# Substitutions in an antibody Fv directed at a phage gp6-like head-tail connector protein

The binder covers a mostly helical surface of the phage gp6-like head-tail connector protein, where hydrophobic side chains lie among several acidic residues and an arginine, next to the target's N-terminus.

Target sequence: MYITLEQAKKHLLVDEDFRADDMYILDLIAVAEDSVSKHLDIALDELEVGGTLPPAIIHAMLLMIGNLYANREPVSYGTVVKIPYSYEYLIGLYRKYTIK

Starting Fv sequence: VH: DVQLQESGPSLVKPSQTLSLTCSVTGDSISSDDWSWIRKFPGNRLEYMGYVDYSGKAEYNPSLKSRISITRDTSKNQYYLDLNSVTTEDTATYYCANRYGDYWGQGTLVTVSA VL: DIVLTQSPATLSVTPGNSVSLSCRASQSISYGLHWYQQKSHESPRLLIKYADMPESGIPSRFRGRGRGTRFRLSINSVETEDFGMYFCQQIKGSIYTFGGGTKLEIK

The predicted pose of the binder on its target:
Amino acid sequence: MYITLEQAKKHLLVDEDFRADDMYILDLIAVAEDSVSKHLDIALDELEVGGTLPPAIIHAMLLMIGNLYANREPVSYGTVVKIPYSYEYLIGLYRKYTIK
Amino acid sequence: DVQLQESGPSLVKPSQTLSLTCSVTGDSISSDDWSWIRKFPGNRLEYMGYVDYSGKAEYNPSLKSRISITRDTSKNQYYLDLNSVTTEDTATYYCANRYGDYWGQGTLVTVSA
Amino acid sequence: DIVLTQSPATLSVTPGNSVSLSCRASQSISYGLHWYQQKSHESPRLLIKYADMPESGIPSRFRGRGRGTRFRLSINSVETEDFGMYFCQQIKGSIYTFGGGTKLEIK
């Protein structure tokens, strides 16, 4: 995974010793990875530089994790999580132009 | 520096209760969740269950009616009781925190007539 | 109930060669998988946590990867001290079950 549990917990302001949400946070990391890959229509390993992702992509993933963690209560008809504009901007830096 | 040490009998007769103690030093047992794991002859590991920081226990369904995991925070110890043992319960028993950071050395318990 | 299937059951290797061990989960466990090494007469040793994060002090020749249902542990250039049992463990459920293990032995 491109974001460690420790990095995510620091971003979420969750104490390292608080382990009750660990699997939920790991699930959010996986969601962020899938969302970026789908958004850019690319496998994440194709974005790798030195075994990691570009900082803008990492920060975009952390923004998504933070937003999902803050809104983690289920909403039966409003399951769509609004993504911050900064996420769209950061992801857009890596979107390849395609003429249709 | 957290250390775990198993203690108890090395030989138990069939139909009896197997009782083991894990003594924890270097931290309070109230600050973590604590588990029992056993290794059978033939190198198979079985996660038996744990007791959480609040004293609530969860058990492997395969053992549910025979197992009890409890703790004593004043002695900084937690315990395994396994009822109605058979020779199939012969194993090396380990104590460990739930998350796998700390392990005891293990104690071999043989169930034999 | 989450079942972990490890393969192969036994893997014979000459020191210096590289190997890969497999662990398959019966349902998605996300990154919720740990790898342990257990040598004869020792307690299990946590090698890799959360599928791909090495524990502190683990040699870099050990590498974990995978997510969901398929996981691998790679050992590059096996050393003589690496022989022993390897177990995967899932941490998605409330009870952290183990796979059946892979024995790594000298060829």

Binder residues carry the prefix H: or L: for the heavy or light chain, target residues carry none, and numbering is sequential along each chain. All structures and effects on binding come from computational prediction, and none is measured. Each mutant is made from and compared with the reference, the best design up to that point, which is initially the starting Fv.

## L:Y31S

L:Y31, in CDR-L1, lies against M1, A30 and E33 and forms a hydrogen bond with E33. For the L:Y31S mutant, predicted affinity for the target falls relative to the reference.

The mutant cannot be placed reliably on the target, so its contacts are unknown. Serine is probably too short to replace either the ring or the hydroxyl at its tip.

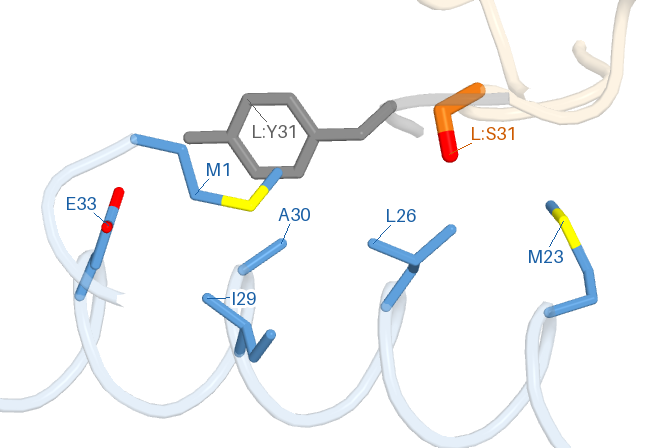
L:Y31S is shown with the old side chain in gray, the new one in orange, and target residues including M1, A30 and E33 in blue. These views use one predicted model apiece and draw its polar contacts as dashes; some don't hold up in repeat predictions, and the text doesn't count them.

## L:Y31L

Leucine puts an aliphatic side chain in place of the same tyrosine, the partner of M1, A30 and E33. Modelled binding of this mutant is weaker than that of the reference.

Again no dependable bound arrangement emerges. Hydrophobic bulk alone appears to be an inadequate substitute for tyrosine here.

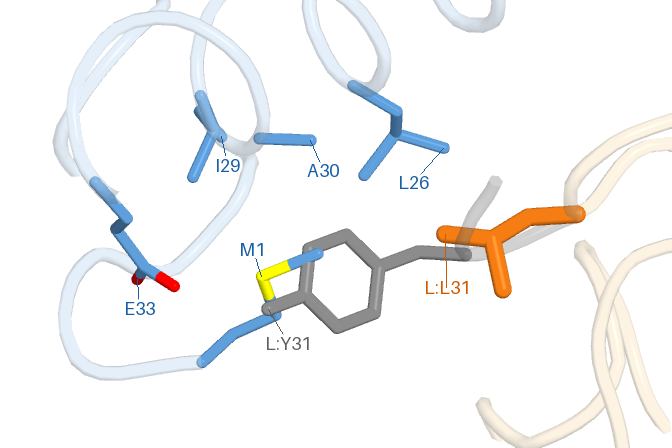
L:Y31L is shown with target residues M1, L26, I29, A30 and E33.

## L:Y31F

L:Y31F keeps the aromatic ring and removes the hydroxyl from the side chain that hydrogen-bonds to E33. The computed interaction with the target suffers, and tyrosine stays.

Phenylalanine touches M1, I29 and A30 but no longer engages E33. Because only the hydroxyl differs, its bond to the E33 carboxylate is the likely advantage of tyrosine.

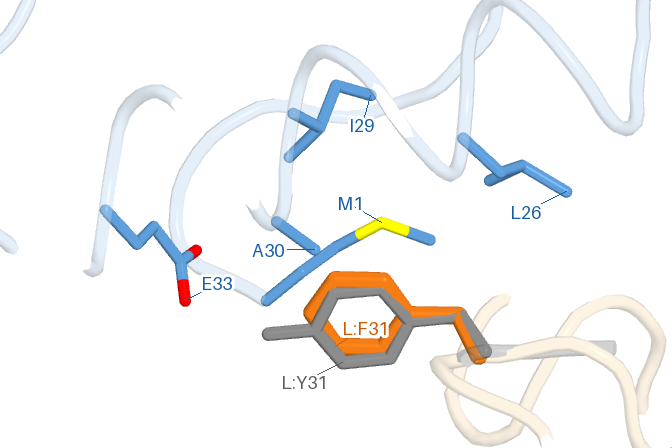
L:Y31F is shown with target residues M1, L26, I29, A30 and E33.

## L:Y50W

L:Y50, in CDR-L2, rests on the hydrophobic residues M1, L5 and L26. With the larger tryptophan in its place, the predicted grip on the target loosens.

Tryptophan keeps L5 and L26 and reaches D22 and M23, but it gives up M1, and L:I91 loses contact with M23. The larger ring may disturb the fit of the surrounding residues.

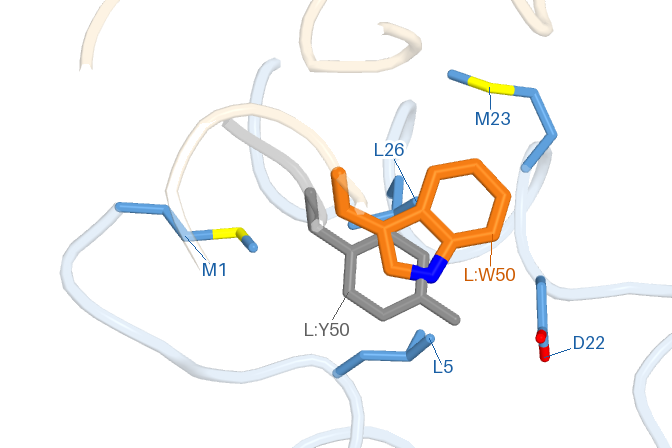
L:Y50W is shown with target residues M1, L5, D22, M23 and L26.

## H:D101G

H:D101, in CDR-H3, forms a salt bridge with R19. Substituting glycine has a neutral influence on predicted binding, and the reference is unchanged.

Glycine makes no persistent contact with the target. The salt bridge seems to contribute little overall, perhaps because pairing the charges only just repays the cost of removing water from them.

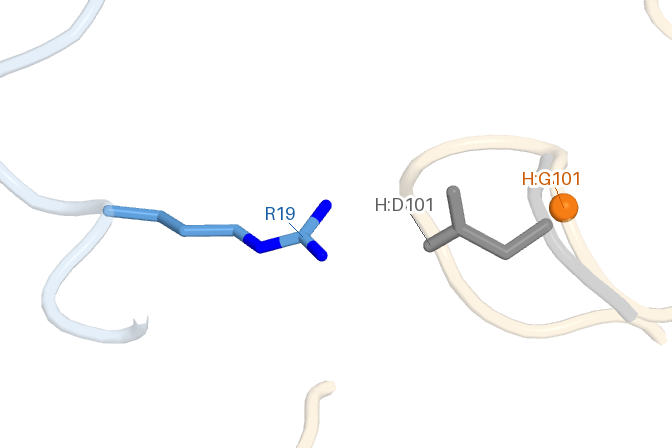
H:D101G is shown with target residue R19.

## L:I29V

L:I29, in CDR-L1, only grazes M23, and valine shortens it by one carbon. Computed affinity for the target stays level, so isoleucine is retained.

Valine has the same marginal contact with M23. A conservative change to a residue so little engaged probably leaves the interface as it was.

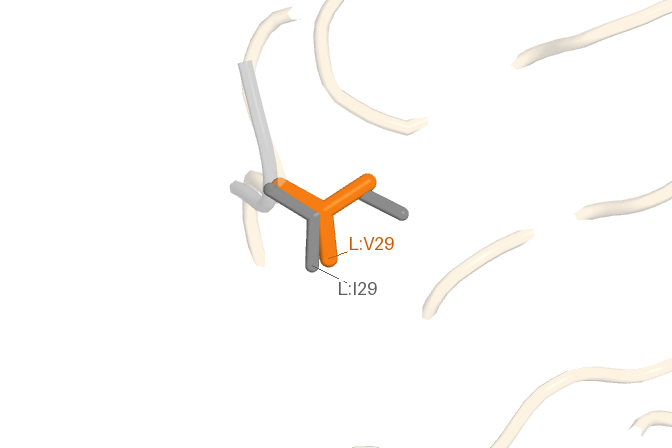
L:I29V is shown with no target residue near enough to be drawn.

## L:M53N

L:M53, in CDR-L2, sits against M1 and T4, and asparagine is a shorter, polar replacement. Predicted binding of the mutant is on par with that of the reference, which remains in place.

Asparagine holds no steady contact with the target. Either the methionine contacts are worth little, or greater polarity at this position offsets their loss.

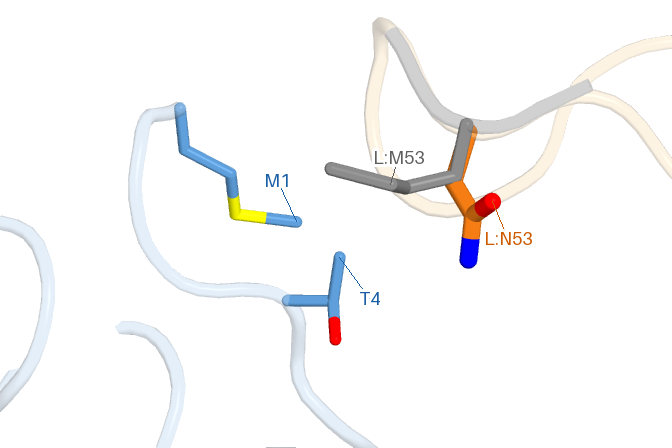
L:M53N is shown with target residues M1 and T4.

## L:S30H

L:S30, in CDR-L1, forms a hydrogen bond with D27. When histidine replaces it, the modelled interaction with the target suffers.

Histidine keeps the hydrogen bond and presses against D27 and A30. Elsewhere, H:Y99 gains a hydrogen bond to the R19 backbone, while L:D52 loses its packing against M1. These contacts do not clearly explain the result, although the distant changes suggest that the binder shifts to accommodate the ring.

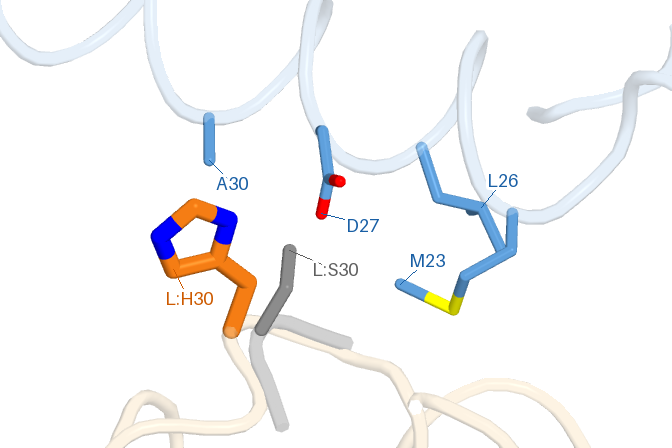
L:S30H is shown with target residues M23, L26, D27 and A30.

## L:G32M

L:G32, in CDR-L1, makes only glancing contact with M23, and methionine adds a long, flexible side chain there. The mutant's grip on the target is predicted to loosen sharply.

The modelled complex is too uncertain for contacts to be assigned. There may be no room for a side chain, or the loop may need a backbone shape that glycine adopts most easily.

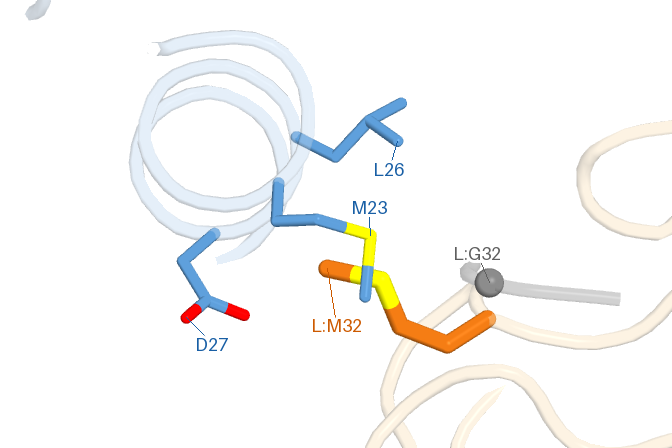
L:G32M is shown with target residues M23, L26 and D27.

## L:G32S

Serine places a small polar group at the same glycine, beside M23. This substitution strongly disfavors predicted binding, and glycine is kept.

This mutant also lacks a reliable placement. That both a small polar residue and a large nonpolar one fare so badly points to a need for glycine itself, whether for space or for backbone flexibility.

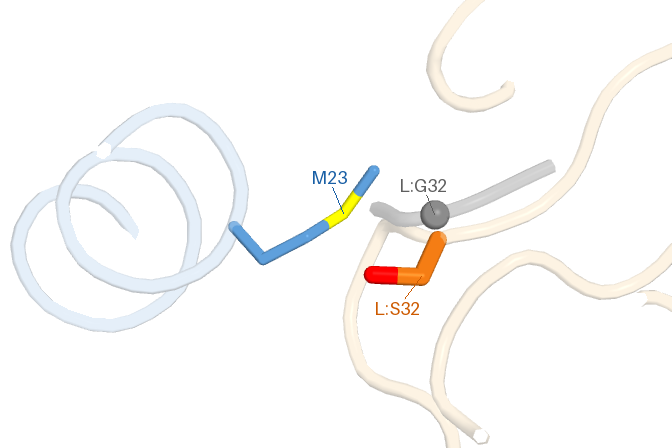
L:G32S is shown with target residue M23.

## L:M53Q

Glutamine has about the reach of L:M53, which contacts M1 and T4, but ends in an amide. For this mutant, predicted affinity rises, and it becomes the reference.

Glutamine preserves the packing against M1 and T4, and L:Y31 gains contact with L26. Taken with the neutral result for the shorter asparagine, this suggests that the site suits a polar side chain long enough to reach the target's N-terminal segment. No new hydrogen bond appears to account for the gain.

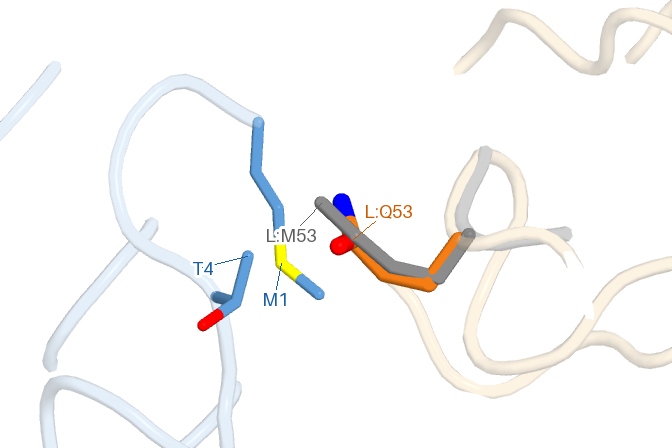
L:M53Q is shown with target residues M1 and T4.

## L:Y31F in the L:M53Q background

In the new reference, L:Y31 contacts M1, L26, A30 and E33 and still hydrogen-bonds to E33. With phenylalanine there, computed binding is weaker than that of the reference.

The ring again touches M1, I29 and A30 without engaging E33. L:Y50 gains a hydrogen bond to D22, while framework residue L:R67 loses its salt bridge with D34. The same outcome in both backgrounds supports a role for the tyrosine hydroxyl.

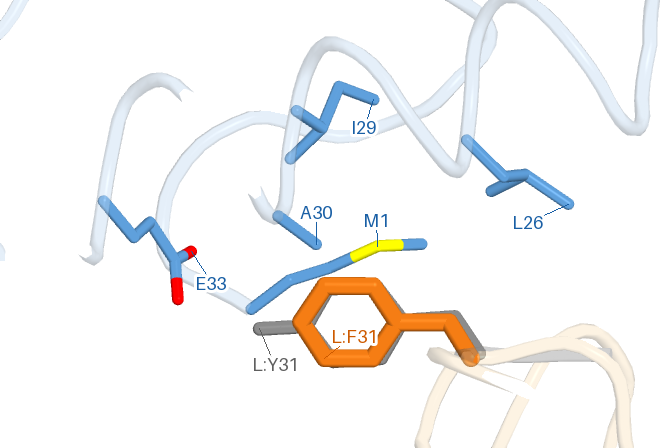
L:Y31F is shown with target residues M1, L26, I29, A30 and E33.

## L:D52M

L:D52, in CDR-L2, lies against M1 and forms a hydrogen bond with its backbone. On substitution with methionine, the predicted interaction suffers.

Methionine still touches M1 but loses the hydrogen bond. New hydrogen bonds from L:Y50 to D22 and from L:Q53 to the L5 backbone apparently do not compensate, which suggests that aspartate helps anchor the target's N-terminus.

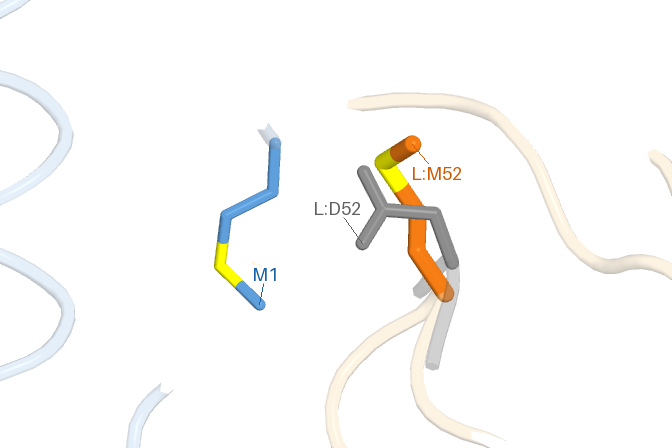
L:D52M is shown with target residue M1.

## L:K92Y

L:K92, in CDR-L3, rests on M23 and forms a salt bridge with D27. With an uncharged tyrosine in its place, the modelled grip on the target loosens.

Tyrosine maintains the M23 contact, but the salt bridge disappears and L:Y31 no longer packs against L26. Loss of the positive charge opposite D27 is the likeliest cause.

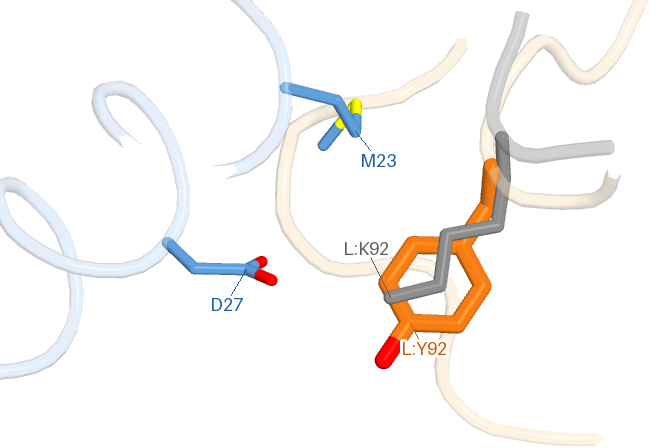
L:K92Y is shown with target residues M23 and D27.

## L:K92R

Arginine replaces the same lysine, the partner of M23 and D27, and carries its charge on a broader guanidinium group. The substitution favors predicted binding and joins L:M53Q in the reference.

Arginine keeps both the M23 packing and the D27 salt bridge, although L:Y31 loses L26 and L:I91 loses M23. The contacts alone do not explain the gain, but guanidinium may meet the carboxylate with better geometry.

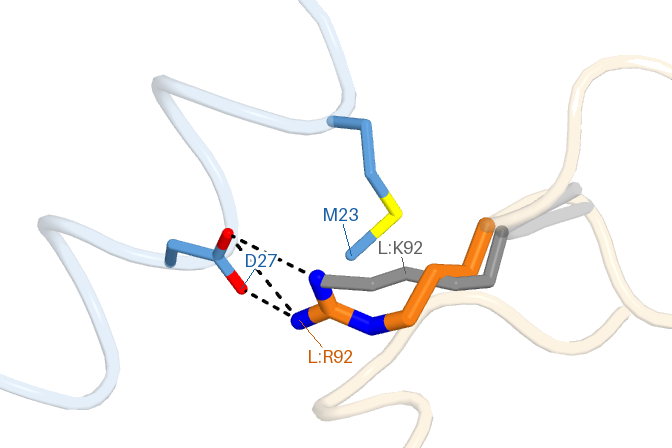
L:K92R is shown with target residues M23 and D27.

## L:S30H in the L:M53Q, L:K92R background

In this reference, L:S30 only brushes M23, L26, D27 and A30. For the histidine mutant, computed affinity falls steeply, and serine stays.

Histidine forms a hydrogen bond with D27 and L:I91 regains M23, but L:Y31 loses its contact with A30. As before, the ring seems to be accommodated at the expense of other packing, though these changes do not readily account for so large a drop.

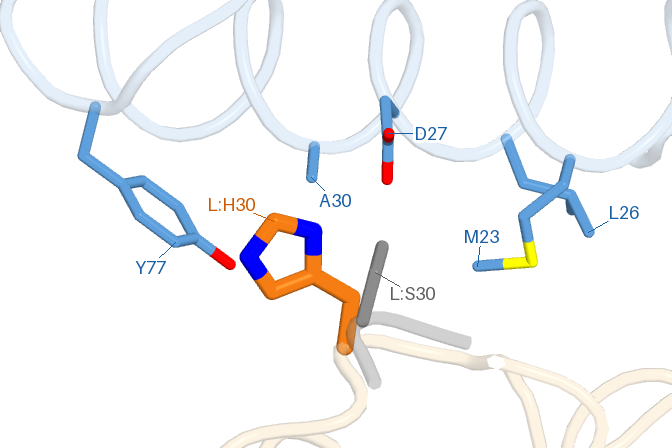
L:S30H is shown with target residues M23, L26, D27, A30 and Y77.

## The L:M53Q, L:K92R design

The best design overall carries L:M53Q and L:K92R. Its predicted binding is far better than that of the starting Fv, and its interface is modelled with moderate confidence.

Final Fv sequence: VH: DVQLQESGPSLVKPSQTLSLTCSVTGDSISSDDWSWIRKFPGNRLEYMGYVDYSGKAEYNPSLKSRISITRDTSKNQYYLDLNSVTTEDTATYYCANRYGDYWGQGTLVTVSA VL: DIVLTQSPATLSVTPGNSVSLSCRASQSISYGLHWYQQKSHESPRLLIKYADQPESGIPSRFRGRGRGTRFRLSINSVETEDFGMYFCQQIRGSIYTFGGGTKLEIK

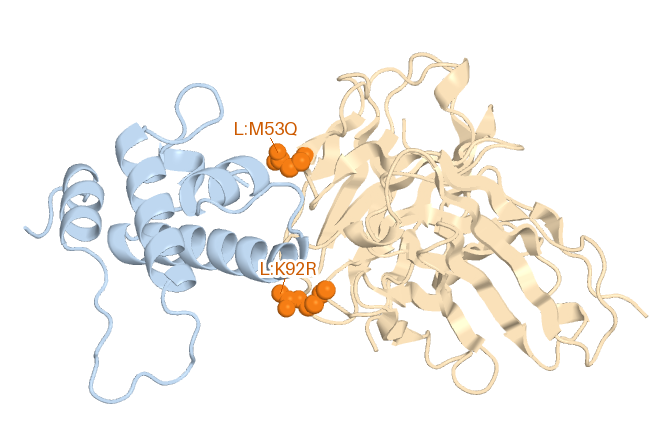
The whole final complex is shown with the target in pale blue, the binder in pale orange, and the side chains of L:Q53 and L:R92 as orange spheres.

The predictions favor an interface carried mainly by the light chain, which covers the target's hydrophobic residues and supplies partners for the acids beside them. Tyrosine is preferred at L:31, where it spans M1 and A30 and bonds to E33, and over tryptophan at L:50, against M1, L5 and L26. Opposite D27, L:92 does best with a positive charge, arginine more so than lysine. At the target's N-terminus, aspartate is favored at L:52 and the long, polar glutamine at L:53. L:R67 pairs with E33 and D34, and H:Y99 lies against R19, but neither is tested by substitution.

H:D101G and L:I29V are tolerated without predicted benefit. The predictions weigh most heavily against adding a side chain at L:G32 or a bulky histidine at L:S30. They also argue against giving up the polar contacts with E33, D27 or the M1 backbone, even when the replacement still packs against the target.